Q: The target is a NIPSNAP domain-containing protein from Sphingomonadaceae.

Target sequence: MMKHILAAATAATMILAVPVQAQSAPPMIGGEYWEVTGIDVADGAGPRYANWLATEWRRFNDFSMEQGWITSYTILSNVHNRHDEPDLYLIRTYASLPDGAEGDRRREAFQAFVRRTNDQLASESGNRAAYRTVMSTSLLQEMKFRD

Starting minibinder: SKKELASIIEDLFDQSVTLPGDHKIIKLQSDLPYLVPRAKDAAQKAEVIRLIEQLIKELEKALAKSGGSSKPQIDFLKFMIRFFKKALEEVKAS

Folding the sequences together gives this model.
């Protein structure tokens, strides 16, 4: 029906064409960025993975905190995980994302800190697949209400 | 193995998000840890191959433009190109 199509298009156009009343002051603004990684821990591998998190993962994030690259890091355990949900969520928060020049400086500092080659880091990463699977990684932005 | 590839790709993605990356490189890289281990049929495998090939192409462009970058950044780009070329061979053979 031509009238139904036109009415639907008009309603959609009016919604899109009439922004929120506070056009110069949106009701929400972007906050920090959250990197959220879902982890499935292999059966019986909990202690092994927890030890790596408590040592290497923590050491890397403590360095990142010291450098001001991240604002926090957190491990969340999925208390009532369902069949297809991660066992753990690894979370890092960022005040901002680096541009190319800042990122170049960060890679130089990271490489000096870690003191391992890219091949060594990759080999270590591949070995971690024996006790955990990365299910997802999301880069999210916190949304805050404007006062 | 595919699990090992996915683990490495994810850790490289984490490094790219925390450290600098081209938006196109980040986007291509973000899907691969999920897609690589789940590519079962020929169409899914072909899509993974296409994405890895495109990612290698973008990395080579970034390397070509890296004249003013630090040695660690240049070394990382070279490593990523080498790694994804090997990953491509492994996926094609799987």
């Amino acid at each position: 029906m031509m009238k139904h199509i036109l009415a639907a298009a008009t309603a959609a156009t009016m919604i899109l064409a009439v922004p929120v009343q506070a056009q110069s002051a949106p009701p929400m603004i972007g906050g920090e960025y959250w990197e959220v990684t879902g982890i499935d821990v292999a059966d019986g591998a909990g202690p092994r993975y927890a030890n790596w998190l408590a040592t290497e993962w923590r050491r890397f994030n403590d360095f990142s905190m010291e450098q001001g690259w991240i604002t926090s890091y957190t491990i969340l355990s999925n208390v009532h995980n369902r069949h297809d949900e991660p066992d753990l969520y690894l979370i890092r928060t960022y005040a901002s994302l680096p541009d190319g020049a800042e990122g170049d400086r960060r890679r130089e500092a990271f490489q000096a800190f870690v003191r391992r080659t890219n091949d060594q880091l990759a080999s270590e990463s591949g070995n971690r697949a024996a006790y955990r699977t990365v299910m997802s990684t999301s880069l999210l932005q916190e949304m805050k209400f404007r006062d | 193995s595919k699990k090992e590839l996915a683990s490495i790709i994810e850790d490289l993605f984490d490094q790219s998000v925390t450290l600098p990356g081209d938006h196109k490189i980040i986007k291509l890289q973000s899907d691969l840890p999920y897609l690589v281990p789940r590519a079962k049929d020929a169409a899914q495998k072909a899509e993974v191959i296409r994405l890895i090939e495109q990612l290698i192409k973008e990395l080579e462009k970034a390397l070509a433009k890296s004249g003013g970058s630090s040695k660690p950044q240049i070394d990382f780009l070279k490593f990523m190109i080498r790694f994804f070329k090997k990953a491509l061979e492994e996926v094609k053979a799987s």

The structures and the effects on binding all come from computed predictions, not measurements.

In the first round, do the binder replacements Pro72Ala and Phe79Leu weaken the interaction?

A: Yes, the predicted interaction is far weaker, so the starting design remains the baseline. In the binder's fourth helix, Pro72 rests against the target's Glu108 and Gln111, and Phe79 covers the target's Asn118, Asp119 and Ala122. The variant cannot be placed reliably on the target, so its contacts are unknown and neither replacement can be blamed alone.

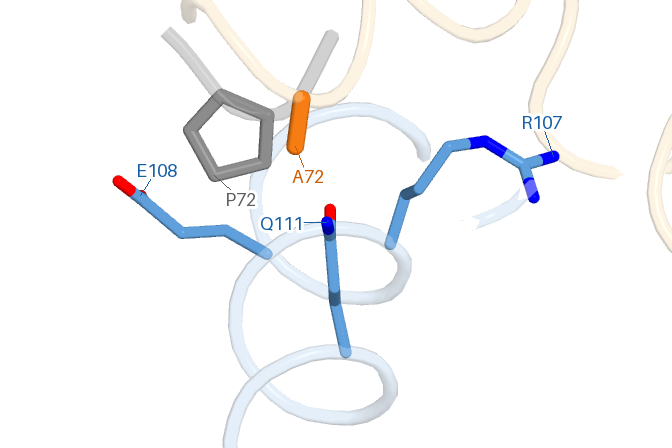
Pro72Ala is shown with the old side chain in gray, the new one in orange, and target Arg107, Glu108 and Gln111 in blue. Here and below, any dashes link polar atoms that lie close in one sampled model; only those that persist from model to model count as bonds in the text.

Q: Will the target be bound less tightly after Glu10Thr and Asp14Ser?

A: No, more tightly in the prediction, and this becomes the baseline. In the binder's first helix, Asp14 sits near the target's Glu35, another negative charge. Ser14 instead hydrogen-bonds to Glu35 and, through its backbone, to target Arg92. Thr10 keeps the contact with target Val134 but gives up a hydrogen bond to Thr137. The binder also shifts, and its Arg38 gains a hydrogen bond to the backbone of target Met135. Relief of charge repulsion plausibly helps, though the pair shares the credit.

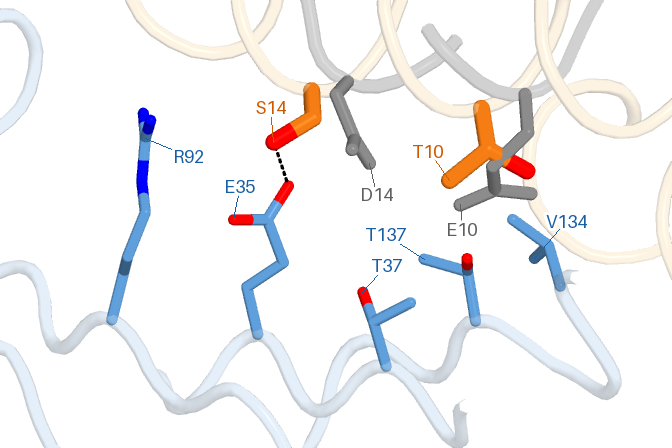
Asp14Ser and Glu10Thr are shown with target Glu35, Thr37, Arg92, Val134 and Thr137.

Q: Do Tyr34Ala and Gln73Glu strengthen the binder's hold?

A: No, predicted binding gets weaker. Binder Tyr34 grazes the target's Met135 and Ser136, while alanine grazes only Met135. Binder Glu73 turns a hydrogen bond with target Arg107 into a salt bridge, but it also lies against the target's negative Asp104, which may offset that gain. Binder Arg38 loses its hydrogen bond too.

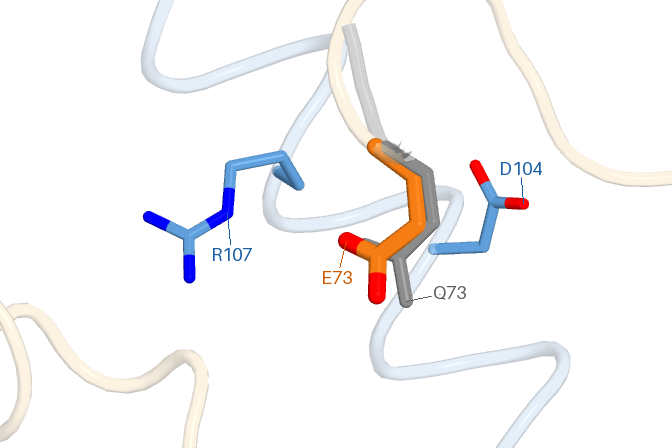
Gln73Glu is shown with target Asp104 and Arg107.

Q: Would you keep the Ser69Tyr variant or drop it?

A: Drop it; modelled binding suffers. Ser69, in a binder loop, lightly touches target Asp104, whereas tyrosine finds no stable partner. The binder shifts, and its Thr18 gains a hydrogen bond to the backbone of target Asp99, apparently too little to compensate.

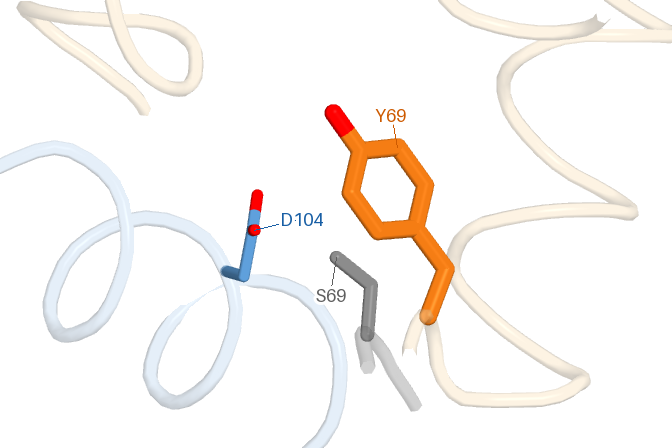
Ser69Tyr is shown with target Asp104.

Q: Do Thr18His and Pro72Ala weaken the interaction?

A: No, the computed interaction is essentially unaffected, and the baseline stays. Binder Thr18 only brushes the target's Pro98 and Gly103, while histidine lies against its Trp69 and Arg106. Binder Ala72 keeps the contact with target Glu108 and adds Arg107. The backbone of binder Gln15 also bonds to Arg107, but binder Arg38 loses its hydrogen bond, so gains and losses may cancel.

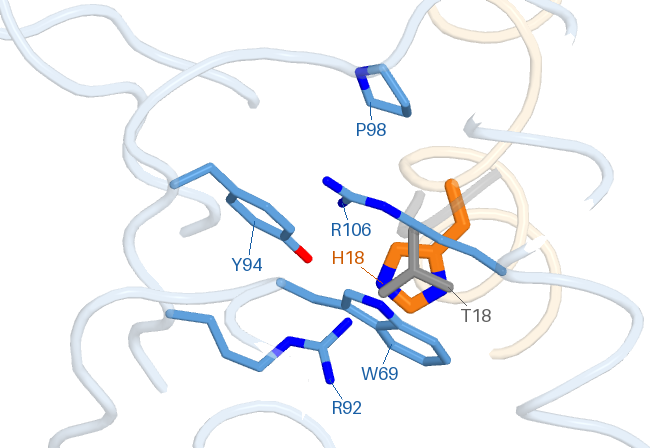
Thr18His is shown with target Trp69, Arg92, Tyr94, Pro98 and Arg106.

Q: Will the target be bound less tightly after Leu19Phe and Phe79Leu?

A: Yes, far less tightly, by prediction. Binder Leu19 skims target Pro98 and Arg107, and phenylalanine there makes no lasting contact. Binder Leu79 still meets target Asn118 and Asp119 but misses Ala122. Binder Phe13 gains contact with target Thr137, without rescuing the variant. Phe79Leu is common to both large losses so far, which makes it a suspect without isolating it.

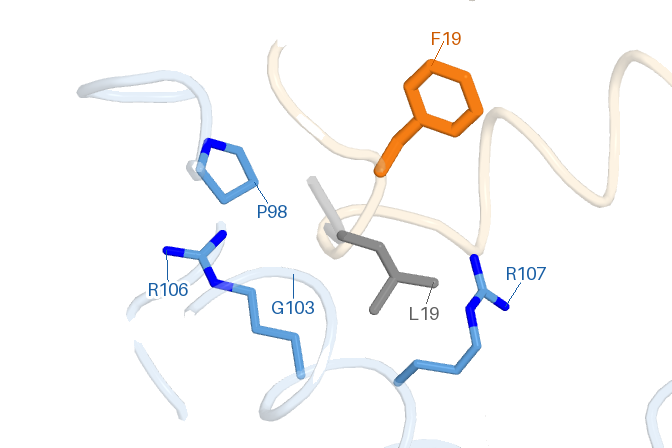
Leu19Phe is shown with target Pro98, Gly103, Arg106 and Arg107.

Q: Does Ser69Gln strengthen the binder's hold?

A: No, binding is expected to weaken. Like tyrosine, glutamine loses serine's light touch on target Asp104 and settles on nothing else. This binder loop may prefer a small residue, although so faint a contact hardly explains the loss.

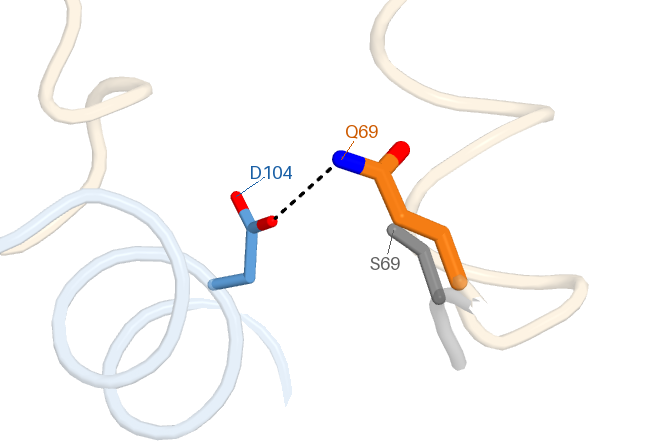
Ser69Gln is shown with target Asp104.

Q: Would you keep or drop Pro33Tyr?

A: Drop it; predicted binding suffers. Pro33, in the binder's second helix, scarcely reaches target Val134. Tyrosine lies against the target's strand residues Ser136 and Thr137, and binder Arg38 gains packing against target Met135. These added contacts don't explain the decline, though the ring may be awkward to accommodate.

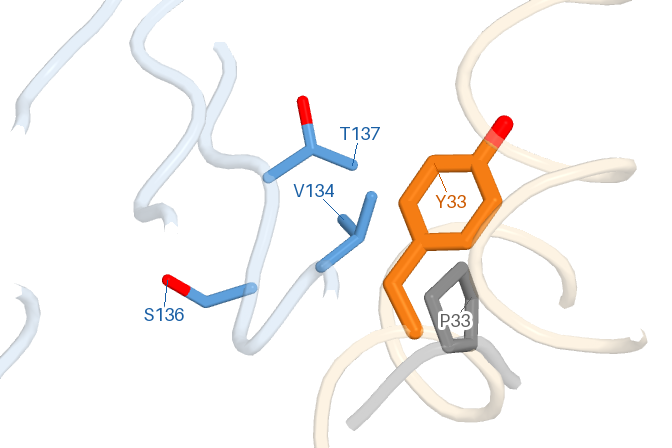
Pro33Tyr is shown with target Val134, Ser136 and Thr137.

Q: Does Pro33Val weaken the interaction?

A: No, the modelled interaction tightens greatly, making this the new baseline. Valine reaches the same target residues as tyrosine, Ser136 and Thr137. In addition, binder Val17 now meets target Trp69, and binder Thr18 both touches and hydrogen-bonds to target Arg107. A compact, branched side chain may fill space that proline leaves empty while letting the binder seat better than a bulky ring does.

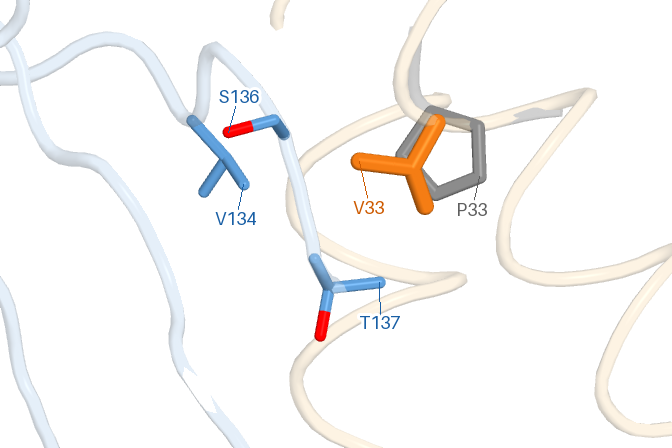
Pro33Val is shown with target Val134, Ser136 and Thr137.

Q: Will the target be bound less tightly after Ser16Ala and Pro72Ala?

A: No, about equally tightly in the prediction, so neither is carried forward. Binder Ser16 hydrogen-bonds to target Arg107 and contacts Phe110, while alanine merely grazes Arg107. Binder Ala72 keeps target Arg107 and Glu108 but loses Gln111. Those lost contacts seem dispensable here.

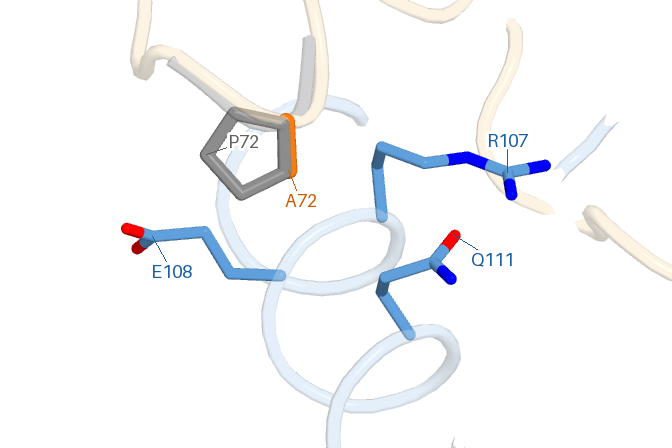
Pro72Ala is shown with target Arg107, Glu108 and Gln111.

Q: Does Arg38Trp strengthen the binder's hold?

A: No, computed binding gets much weaker. Arg38, in the binder's second helix, donates a hydrogen bond to the backbone of target Met135. Tryptophan leans on that residue without the bond, and binder Gln73 loses its packing against target Arg107. This strand seems to favor a long, flexible donor over a rigid ring.

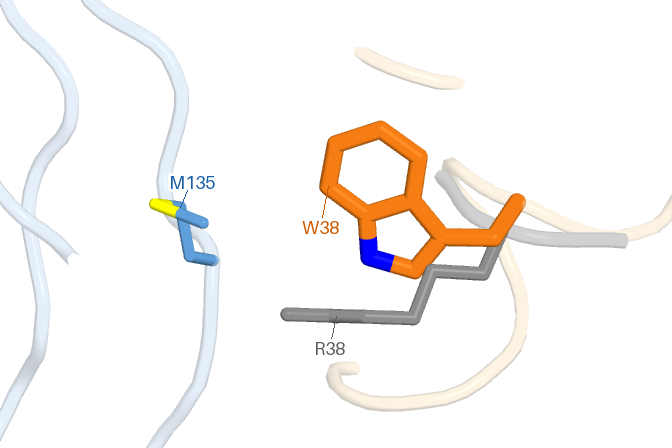
Arg38Trp is shown with target Met135.

Q: Would you keep the Gln29His variant or drop it?

A: Drop it; binding is predicted to suffer. Either side chain at this spot in the binder's second helix makes only glancing contact with target Thr137. The cost may be indirect: binder Thr18 loses its packing against target Arg106 and Arg107, although binder Gln73 gains a hydrogen bond to the latter.

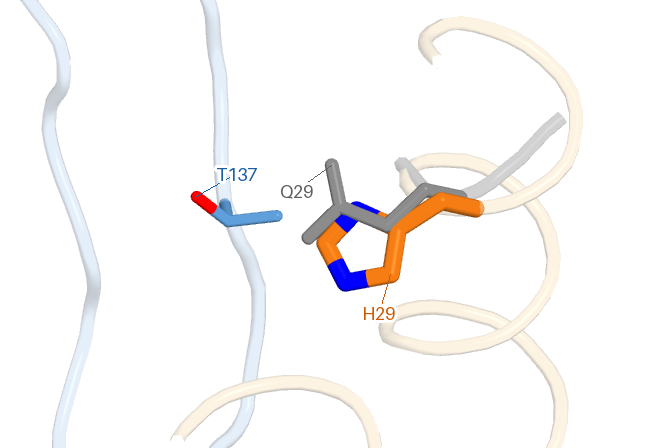
Gln29His is shown with target Thr137.

Q: Does Thr10Val weaken the interaction?

A: No, the predicted interaction hardly changes, and the baseline keeps Thr10. Swapping a hydroxyl for a methyl extends packing from target Val134 to Thr37 and Thr137 as well. Losses elsewhere may balance that: the backbone of binder Ser14 lets go of target Arg92, binder Ser16 leaves target Phe110, and binder Pro72 leaves target Arg107.

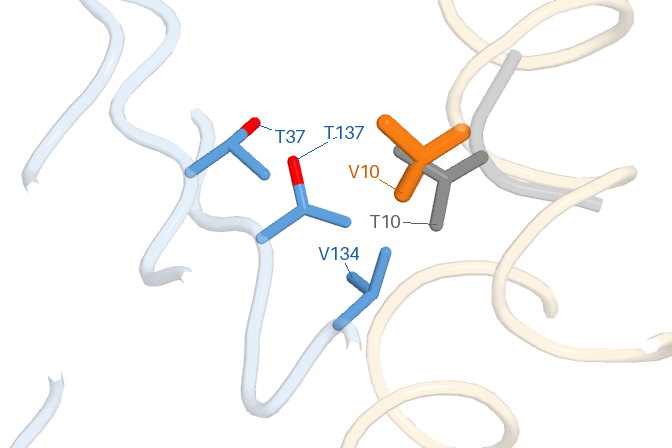
Thr10Val is shown with target Thr37, Val134 and Thr137.

Q: Will the target be bound less tightly after Phe79Met?

A: Yes, less tightly as modelled. The binder's ring spans Asn118, Asp119 and Ala122 on a target helix, but methionine reaches only Asn118. Contacts around binder residues 15 to 18 also rearrange, with both gains and losses. This lone replacement supports the idea that position 79 needs a broad, flat side chain.

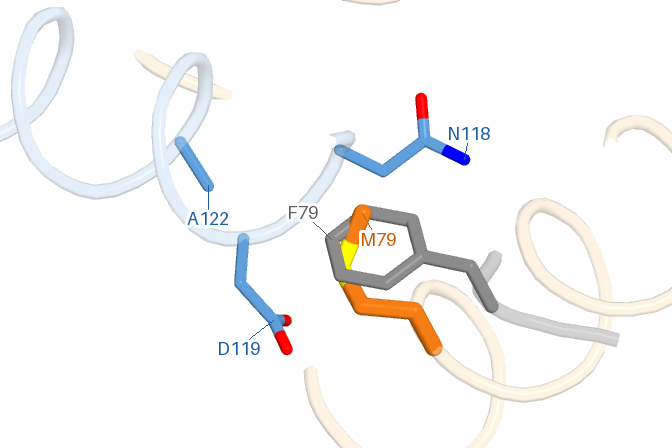
Phe79Met is shown with target Asn118, Asp119 and Ala122.

Q: Does Pro20Gly strengthen the binder's hold?

A: Yes, it strengthens predicted binding and joins the baseline. In this binder loop, proline skims target Pro98, Asp99 and Gly100, and glycine skims Pro98 and Gly103. Farther away, binder Glu4 gains contact with target Ala129, and binder Thr10 and Phe13 with target Thr137. Binder Asp11 loses its salt bridge to target Arg132, and binder Ile8 and Ser14 lose backbone hydrogen bonds. Glycine's flexibility may let the first helix settle better, though these mixed changes don't establish that.

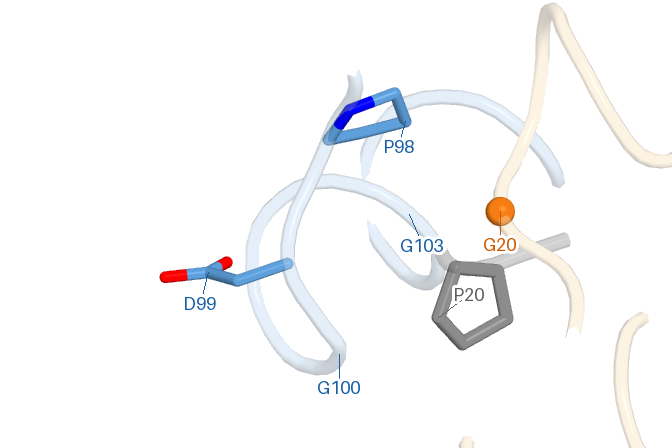
Pro20Gly is shown with target Pro98, Asp99, Gly100 and Gly103.

Q: Would you keep or drop Ser14Ala?

A: Either way; computed binding barely shifts, and Ser14 stays in the baseline. Serine hydrogen-bonds to target Glu35 and Arg92, while alanine only brushes those residues and Tyr94. This suggests that avoiding a negative charge here matters more than making those bonds.

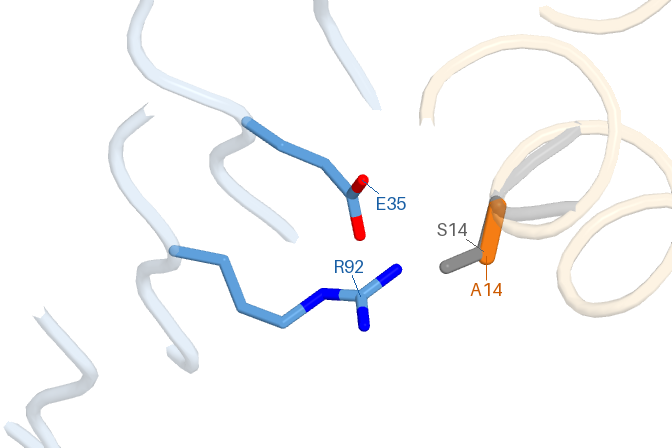
Ser14Ala is shown with target Glu35 and Arg92.

Q: Does Leu19Phe on its own weaken the interaction?

A: No, the modelled interaction is essentially unaffected, so Leu19 stays. In this baseline it nestles against target Trp69, Arg106, Arg107 and Phe110, as does phenylalanine. Binder Gln73 gains contacts with target Gly103 and Asp104, while binder Gln15 loses target Phe110. This points further toward Phe79Leu as the trouble in the earlier paired round, though the baseline differs.

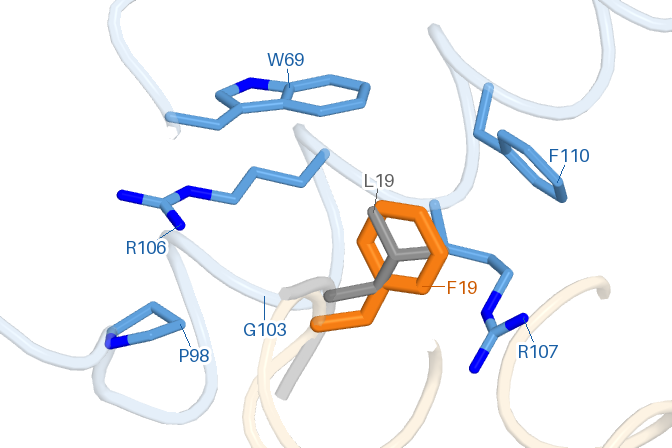
Leu19Phe is shown with target Trp69, Pro98, Gly103, Arg106, Arg107 and Phe110.

Q: Which design comes out best overall?

A: The one carrying Glu10Thr, Asp14Ser, Pro20Gly and Pro33Val. It is predicted to bind far better than the start, with a confidently modelled interface.

Its sequence: SKKELASIITDLFSQSVTLGGDHKIIKLQSDLVYLVPRAKDAAQKAEVIRLIEQLIKELEKALAKSGGSSKPQIDFLKFMIRFFKKALEEVKAS

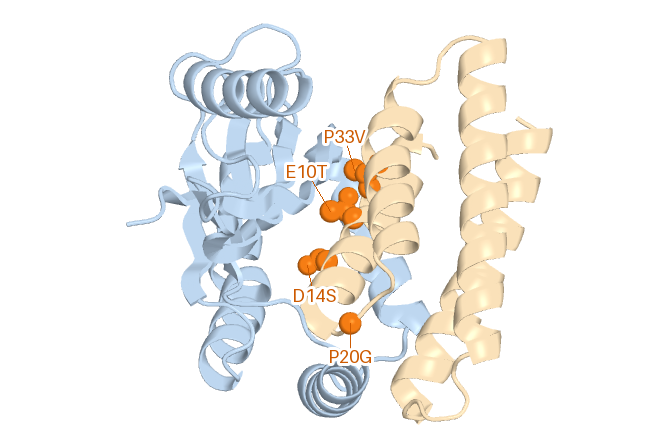
The whole complex is shown with the target in pale blue, the binder in pale orange, and side chains that differ from the start as orange spheres.

Q: What does this target want from a binder?

A: The predictions favor an interface built largely on the binder's first helix. There, polar Ser7 and nonpolar Ile8 meet target Ser125, acidic Asp11 pairs with target Arg128, and Phe13 and Val17 cover target Leu139, although none of these is varied. Binder position 10 accepts threonine or valine, position 14 suits a small neutral residue beside target Glu35, and position 19 takes leucine or phenylalanine against target Trp69 and Phe110. Just past the helix, glycine is favored over proline at 20.

On the binder's other helices, the predictions favor compact valine at 33 against the target strand, arginine at 38 to bond with the backbone of target Met135, and phenylalanine at 79 across target Asn118, Asp119 and Ala122.

They disfavor tyrosine at binder position 33, tryptophan at 38, histidine at 29, tyrosine or glutamine at 69, and methionine at 79. Leucine at 79 and a negative charge at 14 are probably best avoided too. Added contacts alone do not ensure better predicted binding, which seems to depend on how the whole binder sits on the target.